The target was the flagellar protein FliT from an unclassified Candidatus Arthromitus: MEELVYNQLKIFKDLTMRIIDAVNFEDTELVLDLMDERQIILNELDGCDKDVLIKCANDLDIIKMDLLLESLMKNKISDIYNEIKNISRERKTVQAYNNNNSSNYSAFVYEV

The starting design was a 70-residue minibinder: MSAKKRLQALIIAFEKKRQQRIKLENIIGGDGGDEEEIKEESIELAEEYEEIYDEVEDVMDEDDDDDDDD

Modelled complex:
Amino acid sequence: MEELVYNQLKIFKDLTMRIIDAVNFEDTELVLDLMDERQIILNELDGCDKDVLIKCANDLDIIKMDLLLESLMKNKISDIYNEIKNISRERKTVQAYNNNNSSNYSAFVYEV
Amino acid sequence: MSAKKRLQALIIAFEKKRQQRIKLENIIGGDGGDEEEIKEESIELAEEYEEIYDEVEDVMDEDDDDDDDD
Repeated sequence: MEELVYNQLKIFKDLTMRIIDAVNFEDTELVLDLMDERQIILNELDGCDKDVLIKCANDLDIIKMDLLLESLMKNKISDIYNEIKNISRERKTVQAYNNNNSSNYSAFVYEV
Repeated sequence: MSAKKRLQALIIAFEKKRQQRIKLENIIGGDGGDEEEIKEESIELAEEYEEIYDEVEDVMDEDDDDDDDD
């Protein structure tokens, strides 16, 4: 019983790690396929003993890995969007006159 | 292939992942296990998603002017 839950959650963790890799390589079809496989495992776990589920998930860091994936996907989505926006902005700047110079010295300082 | 289509696919995948996170919290009982806390996290993510999707939609219009027959 515990071995079955542990094995299924280990597969889930492996799928999460593979999705992380696929996001980095922008293999979005693979991301979708692996995400669907995660769903199948979650459906299988729905009737299992909750105490066993909690123990196994803690042992395997399931939530930690899911948070890592979440952050990675948010960053990747933002990166691609910024790339698309940057290209559009660059074209607009070239067509437009010289941009407004607010200051000759730009003091770019990272804010906390 | 195109950055626009990959972005759209990632947004779809992110929504699937978000639903799976809700299921995980329900199954494992995560810290809290409170339906309202899970809902608040879901709303925050949905707001970020909508903001990005709105911006992506503007870029999609630029890229999708031509309708070629398949």

The site was mostly helical, with hydrophobic FliT residues such as M35, L42, I77 and I84 among charged ones such as E26, D36, D66 and E70. The binder's first helix ran along it, and its second reached target K74, Y81 and I84. All structures, and all verdicts on whether a mutation helped, hurt or preserved binding, were computed rather than measured.

The first candidate, A13S/K17R, scored level with the starting design. In the first helix, serine only grazed target L32, against which alanine had packed. Arginine kept lysine's packing and its salt bridge to target D66, but lost the bridge to E70. The starting design remained the current lead.

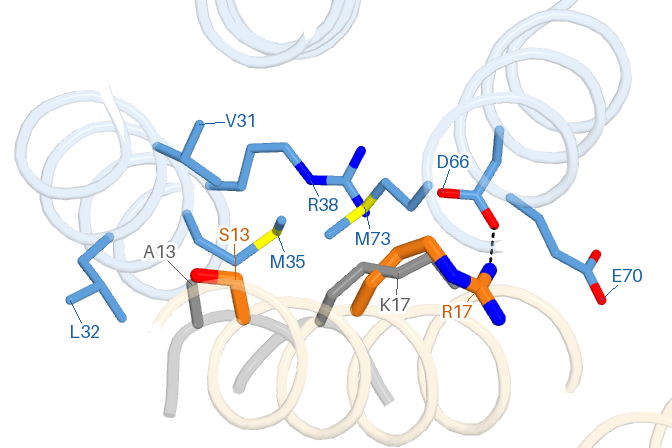
A13S and K17R near target L32, M35, D66 and E70, with old side chains gray, new ones orange and target residues blue. Only one of the repeated predictions is pictured each time, with dashes for its possible hydrogen bonds; the description keeps to bonds found in a majority of the models.

I12T/E55D left the score essentially unchanged. Threonine lay against target L32 as isoleucine had, and the shorter aspartate in the second helix still hydrogen-bonded to target Y81. Neither was retained.

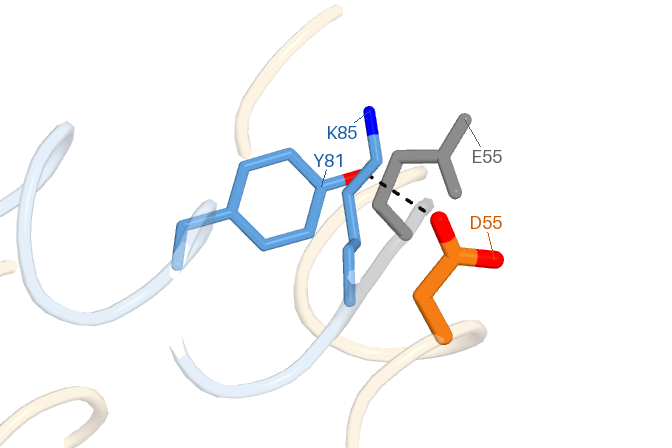
E55D beside target Y81 and K85.

I28W/E55I also tied with the lead and was set aside. At the end of the first helix, tryptophan exchanged target I54 and I63 for I62 while keeping A57. Isoleucine packed against target Y81 without glutamate's hydrogen bond, suggesting that the bond was dispensable.

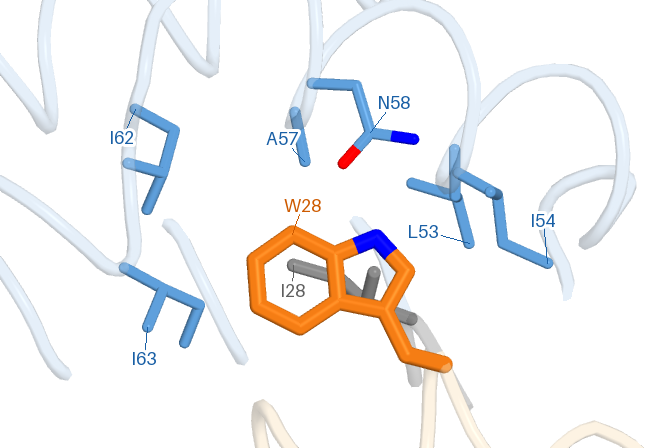
I28W among target I54, A57, I62 and I63.

E48D/E55L made no appreciable difference. Leucine kept the packing on target Y81. Residue 48, previously without a steady partner, formed a salt bridge to target K74 but also approached the negative E70, so attraction and repulsion may have cancelled. The lead stood.

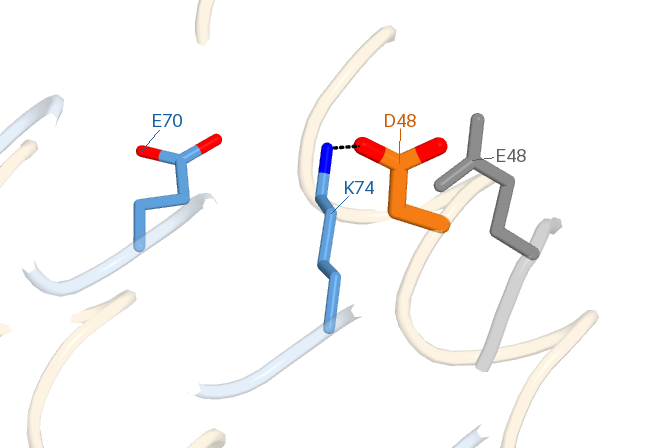
E48D near target E70 and K74.

E48D/V59A/E62S was likewise even by the score and went no further. This time D48 found no lasting partner. Alanine gave up valine's contact with target I84, and serine lost a faint touch on S88, apparently at little cost.

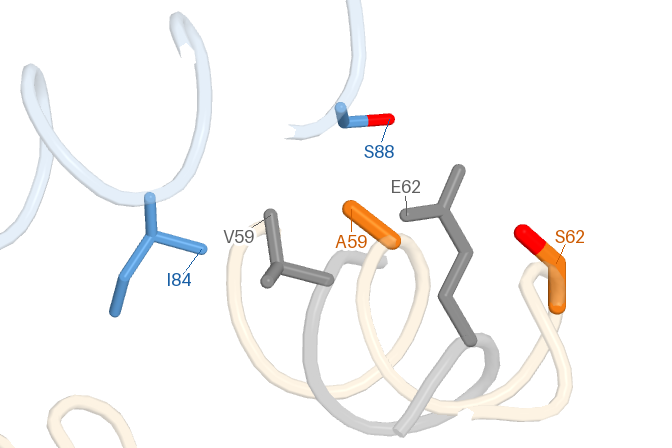
V59A and E62S near target I84 and S88.

K17H/I28V was superior by the score and became the current lead. Histidine gave up lysine's salt bridges to target D66 and E70, but kept its packing and added M73. Binder R18 replaced R21 as a partner for E70, while valine traded target I54 for L53. A largely neutral ring may suit the space beside target M35 and M73, although either mutation could have supplied the gain.

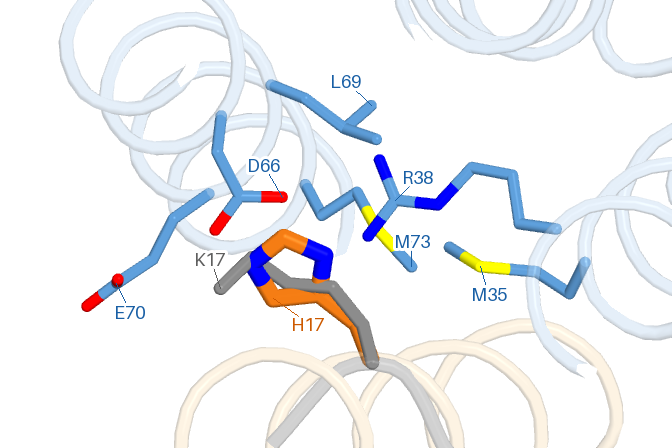
K17H among target M35, D66, L69, E70 and M73.

L7P/F14A/M60S was far inferior and was discarded. The leucine had packed against target I77, I80 and I84, the phenylalanine against E70, M73, K74 and I77, and the methionine against I84. The mutant could not be placed reliably on FliT. Stripping hydrophobic surface while putting proline into a helix plausibly explained the drop.

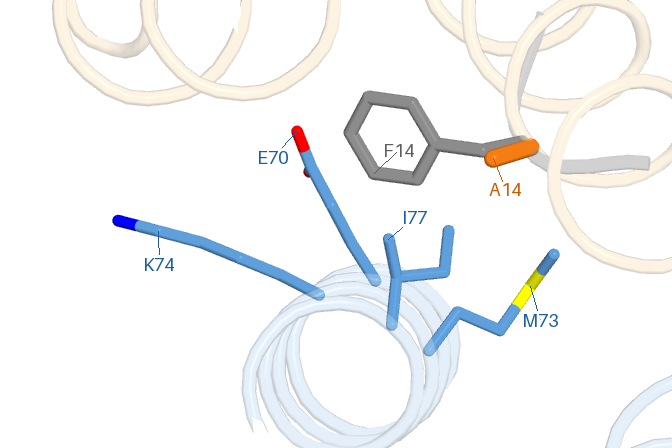
F14A opposite target E70, M73, K74 and I77.

By the score, A3S/L45F/E55V was inferior to the lead. Serine added a hydrogen bond to target E83 and phenylalanine reached E70, while valine lost the hydrogen bond to Y81 but touched K85. Binder V56 slipped off target I84. These mixed changes identified no clear cause.

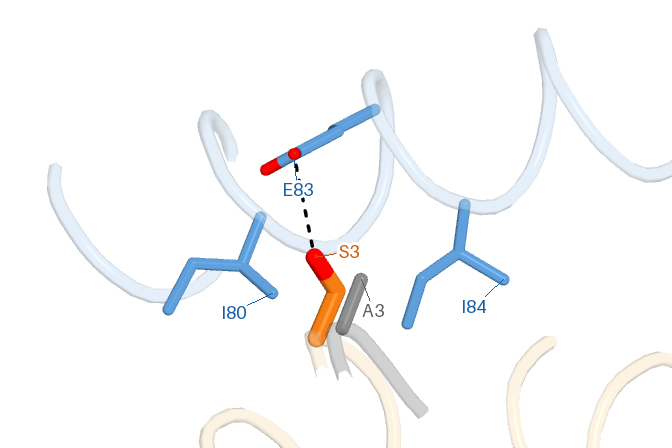
A3S near target I80, E83 and I84.

I12V/R18Q scored on a par with the lead, which was kept. Residue 12 lost only a marginal contact with target L32. Glutamine rested against target E70 without arginine's salt bridge, but binder R21 resumed that pairing and may have compensated.

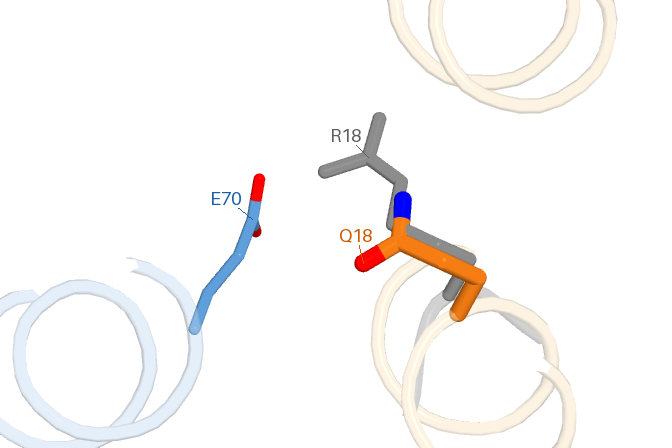
R18Q beside target E70.

M1K/L10V/L45N proved inferior. Lysine lost a glancing contact with target T28, and asparagine only brushed K74, where leucine had packed. Valine still met target K76 and I77, but it is smaller and less favorable in a helix than leucine. Thinner packing at positions 10 and 45 was a possible cause.

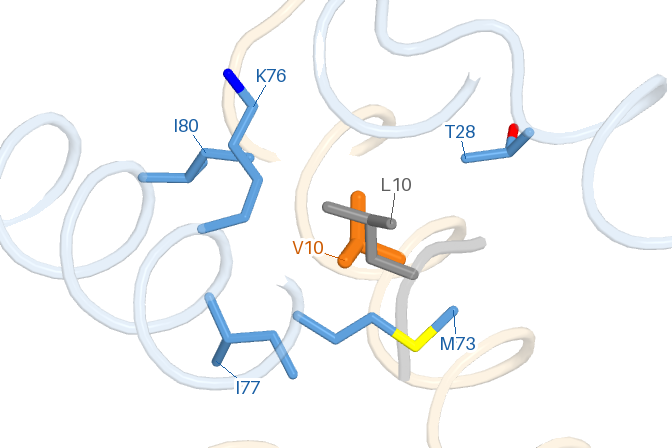
L10V near target K76, I77 and I80.

R6N/I52V also returned an inferior score. Arginine, early in the first helix, had bridged target E26 and E83 while lying against I80. Short, neutral asparagine made neither bridge and hardly reached the surface. Since valine preserved the contact with target Y81, suspicion fell on position 6.

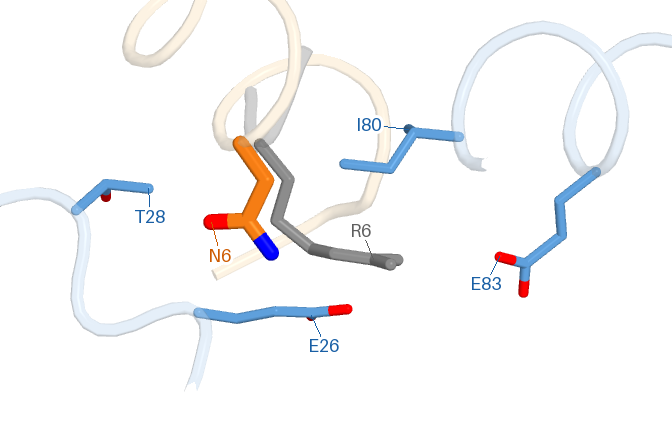
R6N near target E26, T28, I80 and E83.

The same mutation recurred in R6N/I12V/V59Y, which was inferior too. Asparagine now hydrogen-bonded to target E26 and T28, valine packed on L32, and tyrosine extended from S88 to I84 and K85. These additions apparently could not replace arginine's salt bridges.

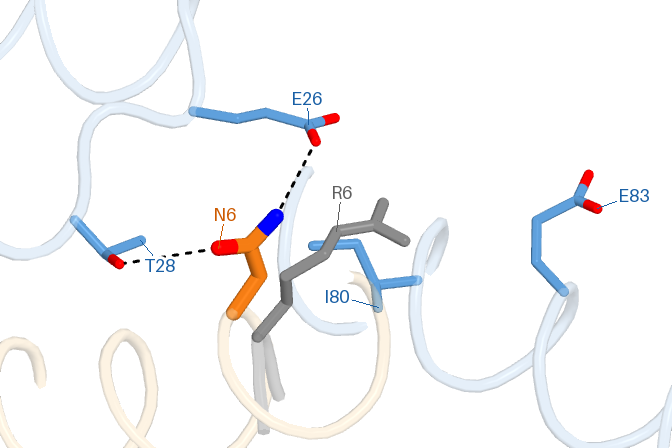
R6N with target E26, T28, I80 and E83.

The score rated R6L/F14W/L24Y inferior. Leucine kept packing on target I80 but could not pair with the acids. Tryptophan preserved phenylalanine's partners, whereas tyrosine lost target F12, I63 and D66 while gaining L42, and nearby binder V28 lost contacts too. Crowding there may have compounded the missing charge.

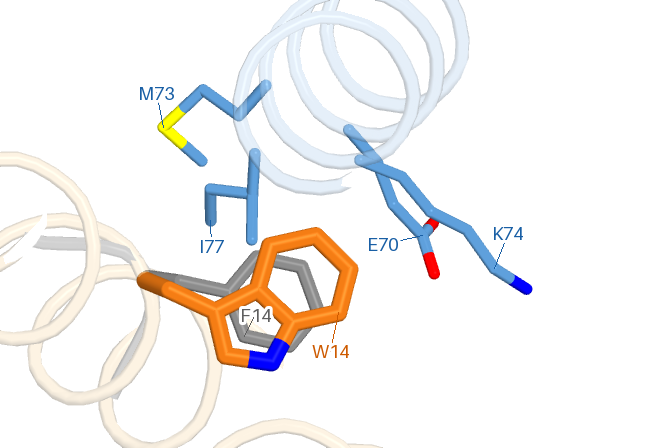
F14W against target E70, M73, K74 and I77.

R6T/A13F was inferior as well. Threonine touched target T28 and I80 but made no salt bridge. Phenylalanine reached target M35, L69 and M73 in place of L32, while binder I11, F14 and H17 each lost a contact, perhaps because the ring displaced them.

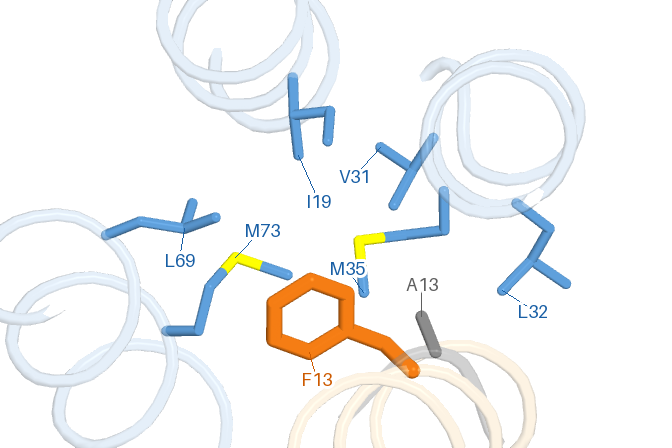
A13F among target L32, M35, L69 and M73.

R6E/L7F/I27E came out inferior by the score. Phenylalanine kept leucine's partners and added target Y81. However, E6 lost both salt bridges, and E27 replaced packing on target L42 and L53 with a negative charge near D46. Both glutamates seemed poorly matched to their acidic surroundings. Every replacement of R6 had accompanied a decline, though none was tested alone.

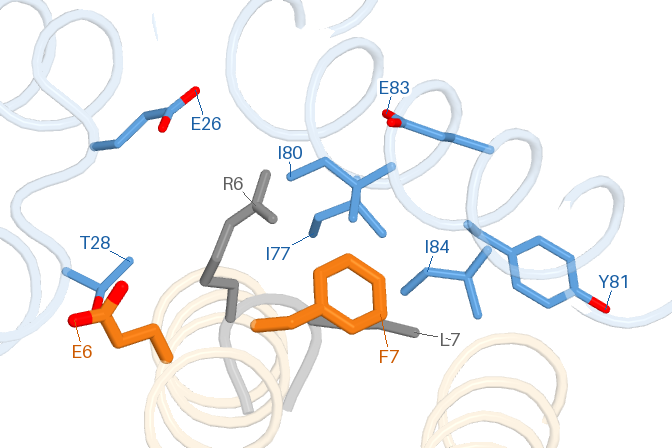
R6E and L7F near target E26, I77, I80, Y81 and E83.

I11M/D63Q was inferior, and the lead again stood. Methionine kept the contact with target I77, and the loop glutamine only skimmed I84, I87 and R91. Removing an acid near target R91 may have mattered, but that contact had been faint and the cause remained uncertain.

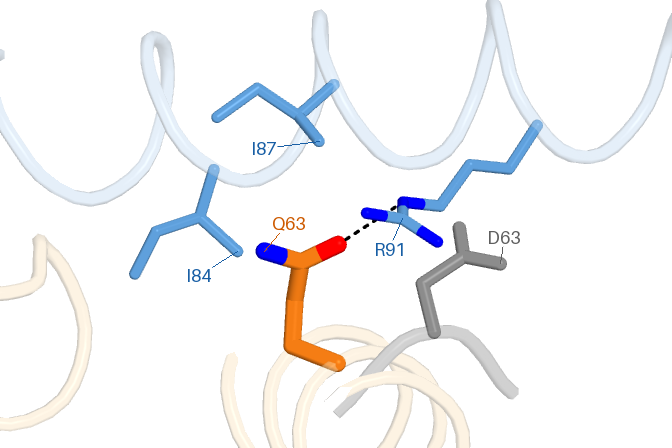
D63Q near target I84, I87 and R91, with the old binder laid onto the new pose.

A3V/V59L earned a superior score and became the current lead. Residue 3 still lay against target I84 and residue 59 against S88. Slightly larger hydrophobic side chains may have filled this end of the interface more snugly, but no new partner accounted for the gain.

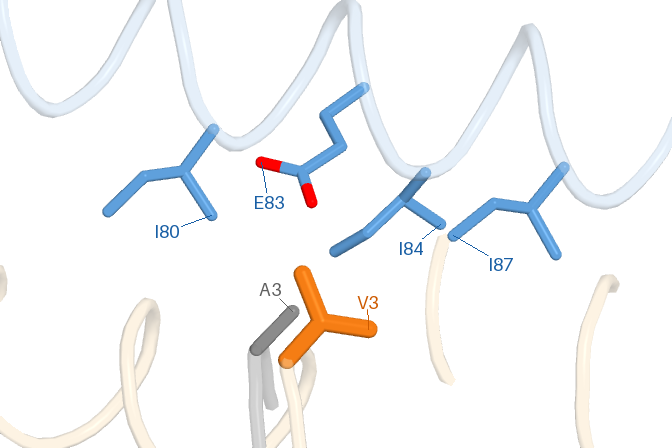
A3V near target I80, E83, I84 and I87.

L7V/E41A was far inferior and was dropped. Alanine removed a negative charge near target E70, which should have been helpful. Valine, however, kept only I84 of leucine's target partners, losing I77 and I80, and binder L10, I11 and F14 also lost contacts. The shorter side chain probably loosened this whole stretch of helix.

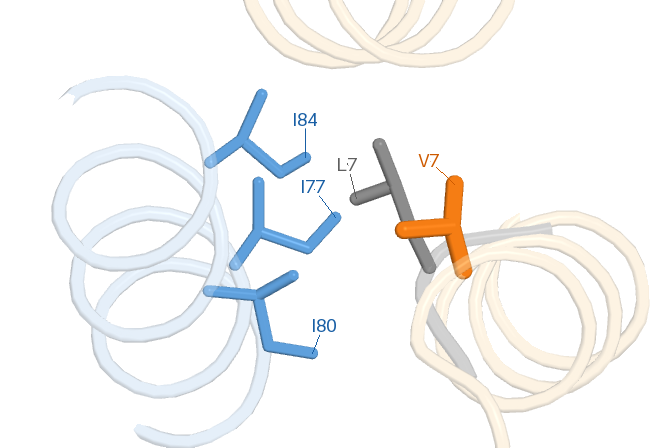
L7V opposite target I77, I80 and I84.

K16R/Q20I/I52Q was superior by the score and took over as the lead. Arginine preserved the packing on target L32 and M35 and the salt bridge to D36, and Q52 stayed against Y81. Isoleucine surrendered glutamine's hydrogen bonds to target R38, Q39 and the M35 backbone, packing instead on F12, M35 and Q39. Hydrophobic filling may suit this spot better, although the three mutations were never separated.

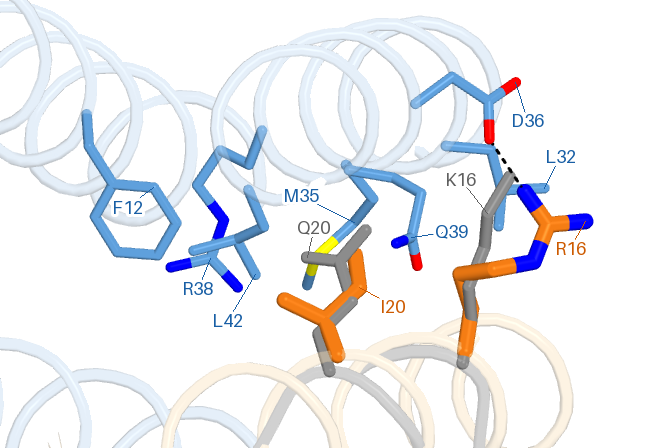
K16R and Q20I among target F12, L32, M35, D36 and Q39.

This candidate was the best overall. It carried A3V/K16R/K17H/Q20I/I28V/I52Q/V59L, had a confidently predicted interface and was far superior to the start by the score.

Its sequence was: MSVKKRLQALIIAFERHRQIRIKLENIVGGDGGDEEEIKEESIELAEEYEEQYDEVEDLMDEDDDDDDDD

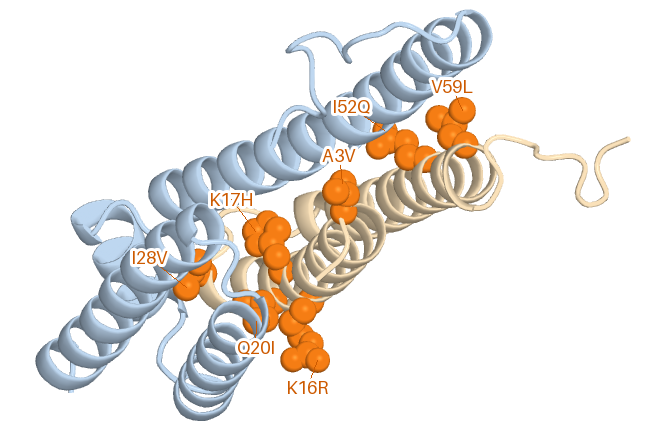
The final complex, with the target pale blue, the binder pale orange and side chains that differ from the start as orange spheres.

The predictions favored a binder whose first helix laid hydrophobic side chains along FliT: L7, L10, I11 and F14 around target I77, I20 against target F12 and M35, and L24, I27 and V28 over the patch formed by target L42, L53, A57, I62 and I63. Binder R6 paired with target E26 and E83, and R16, R18, R21 and K23 met other acids, while histidine suited position 17. Modest hydrophobic residues at binder positions 3 and 59 covered target I84 and S88, and position 55 tolerated several side chains against target Y81.

With the caution that mutations always came in groups, the predictions argued against replacing binder R6, shortening L7 or changing it to proline, shrinking F14, forcing aromatic rings into positions 13 and 24, or placing an acid at position 27.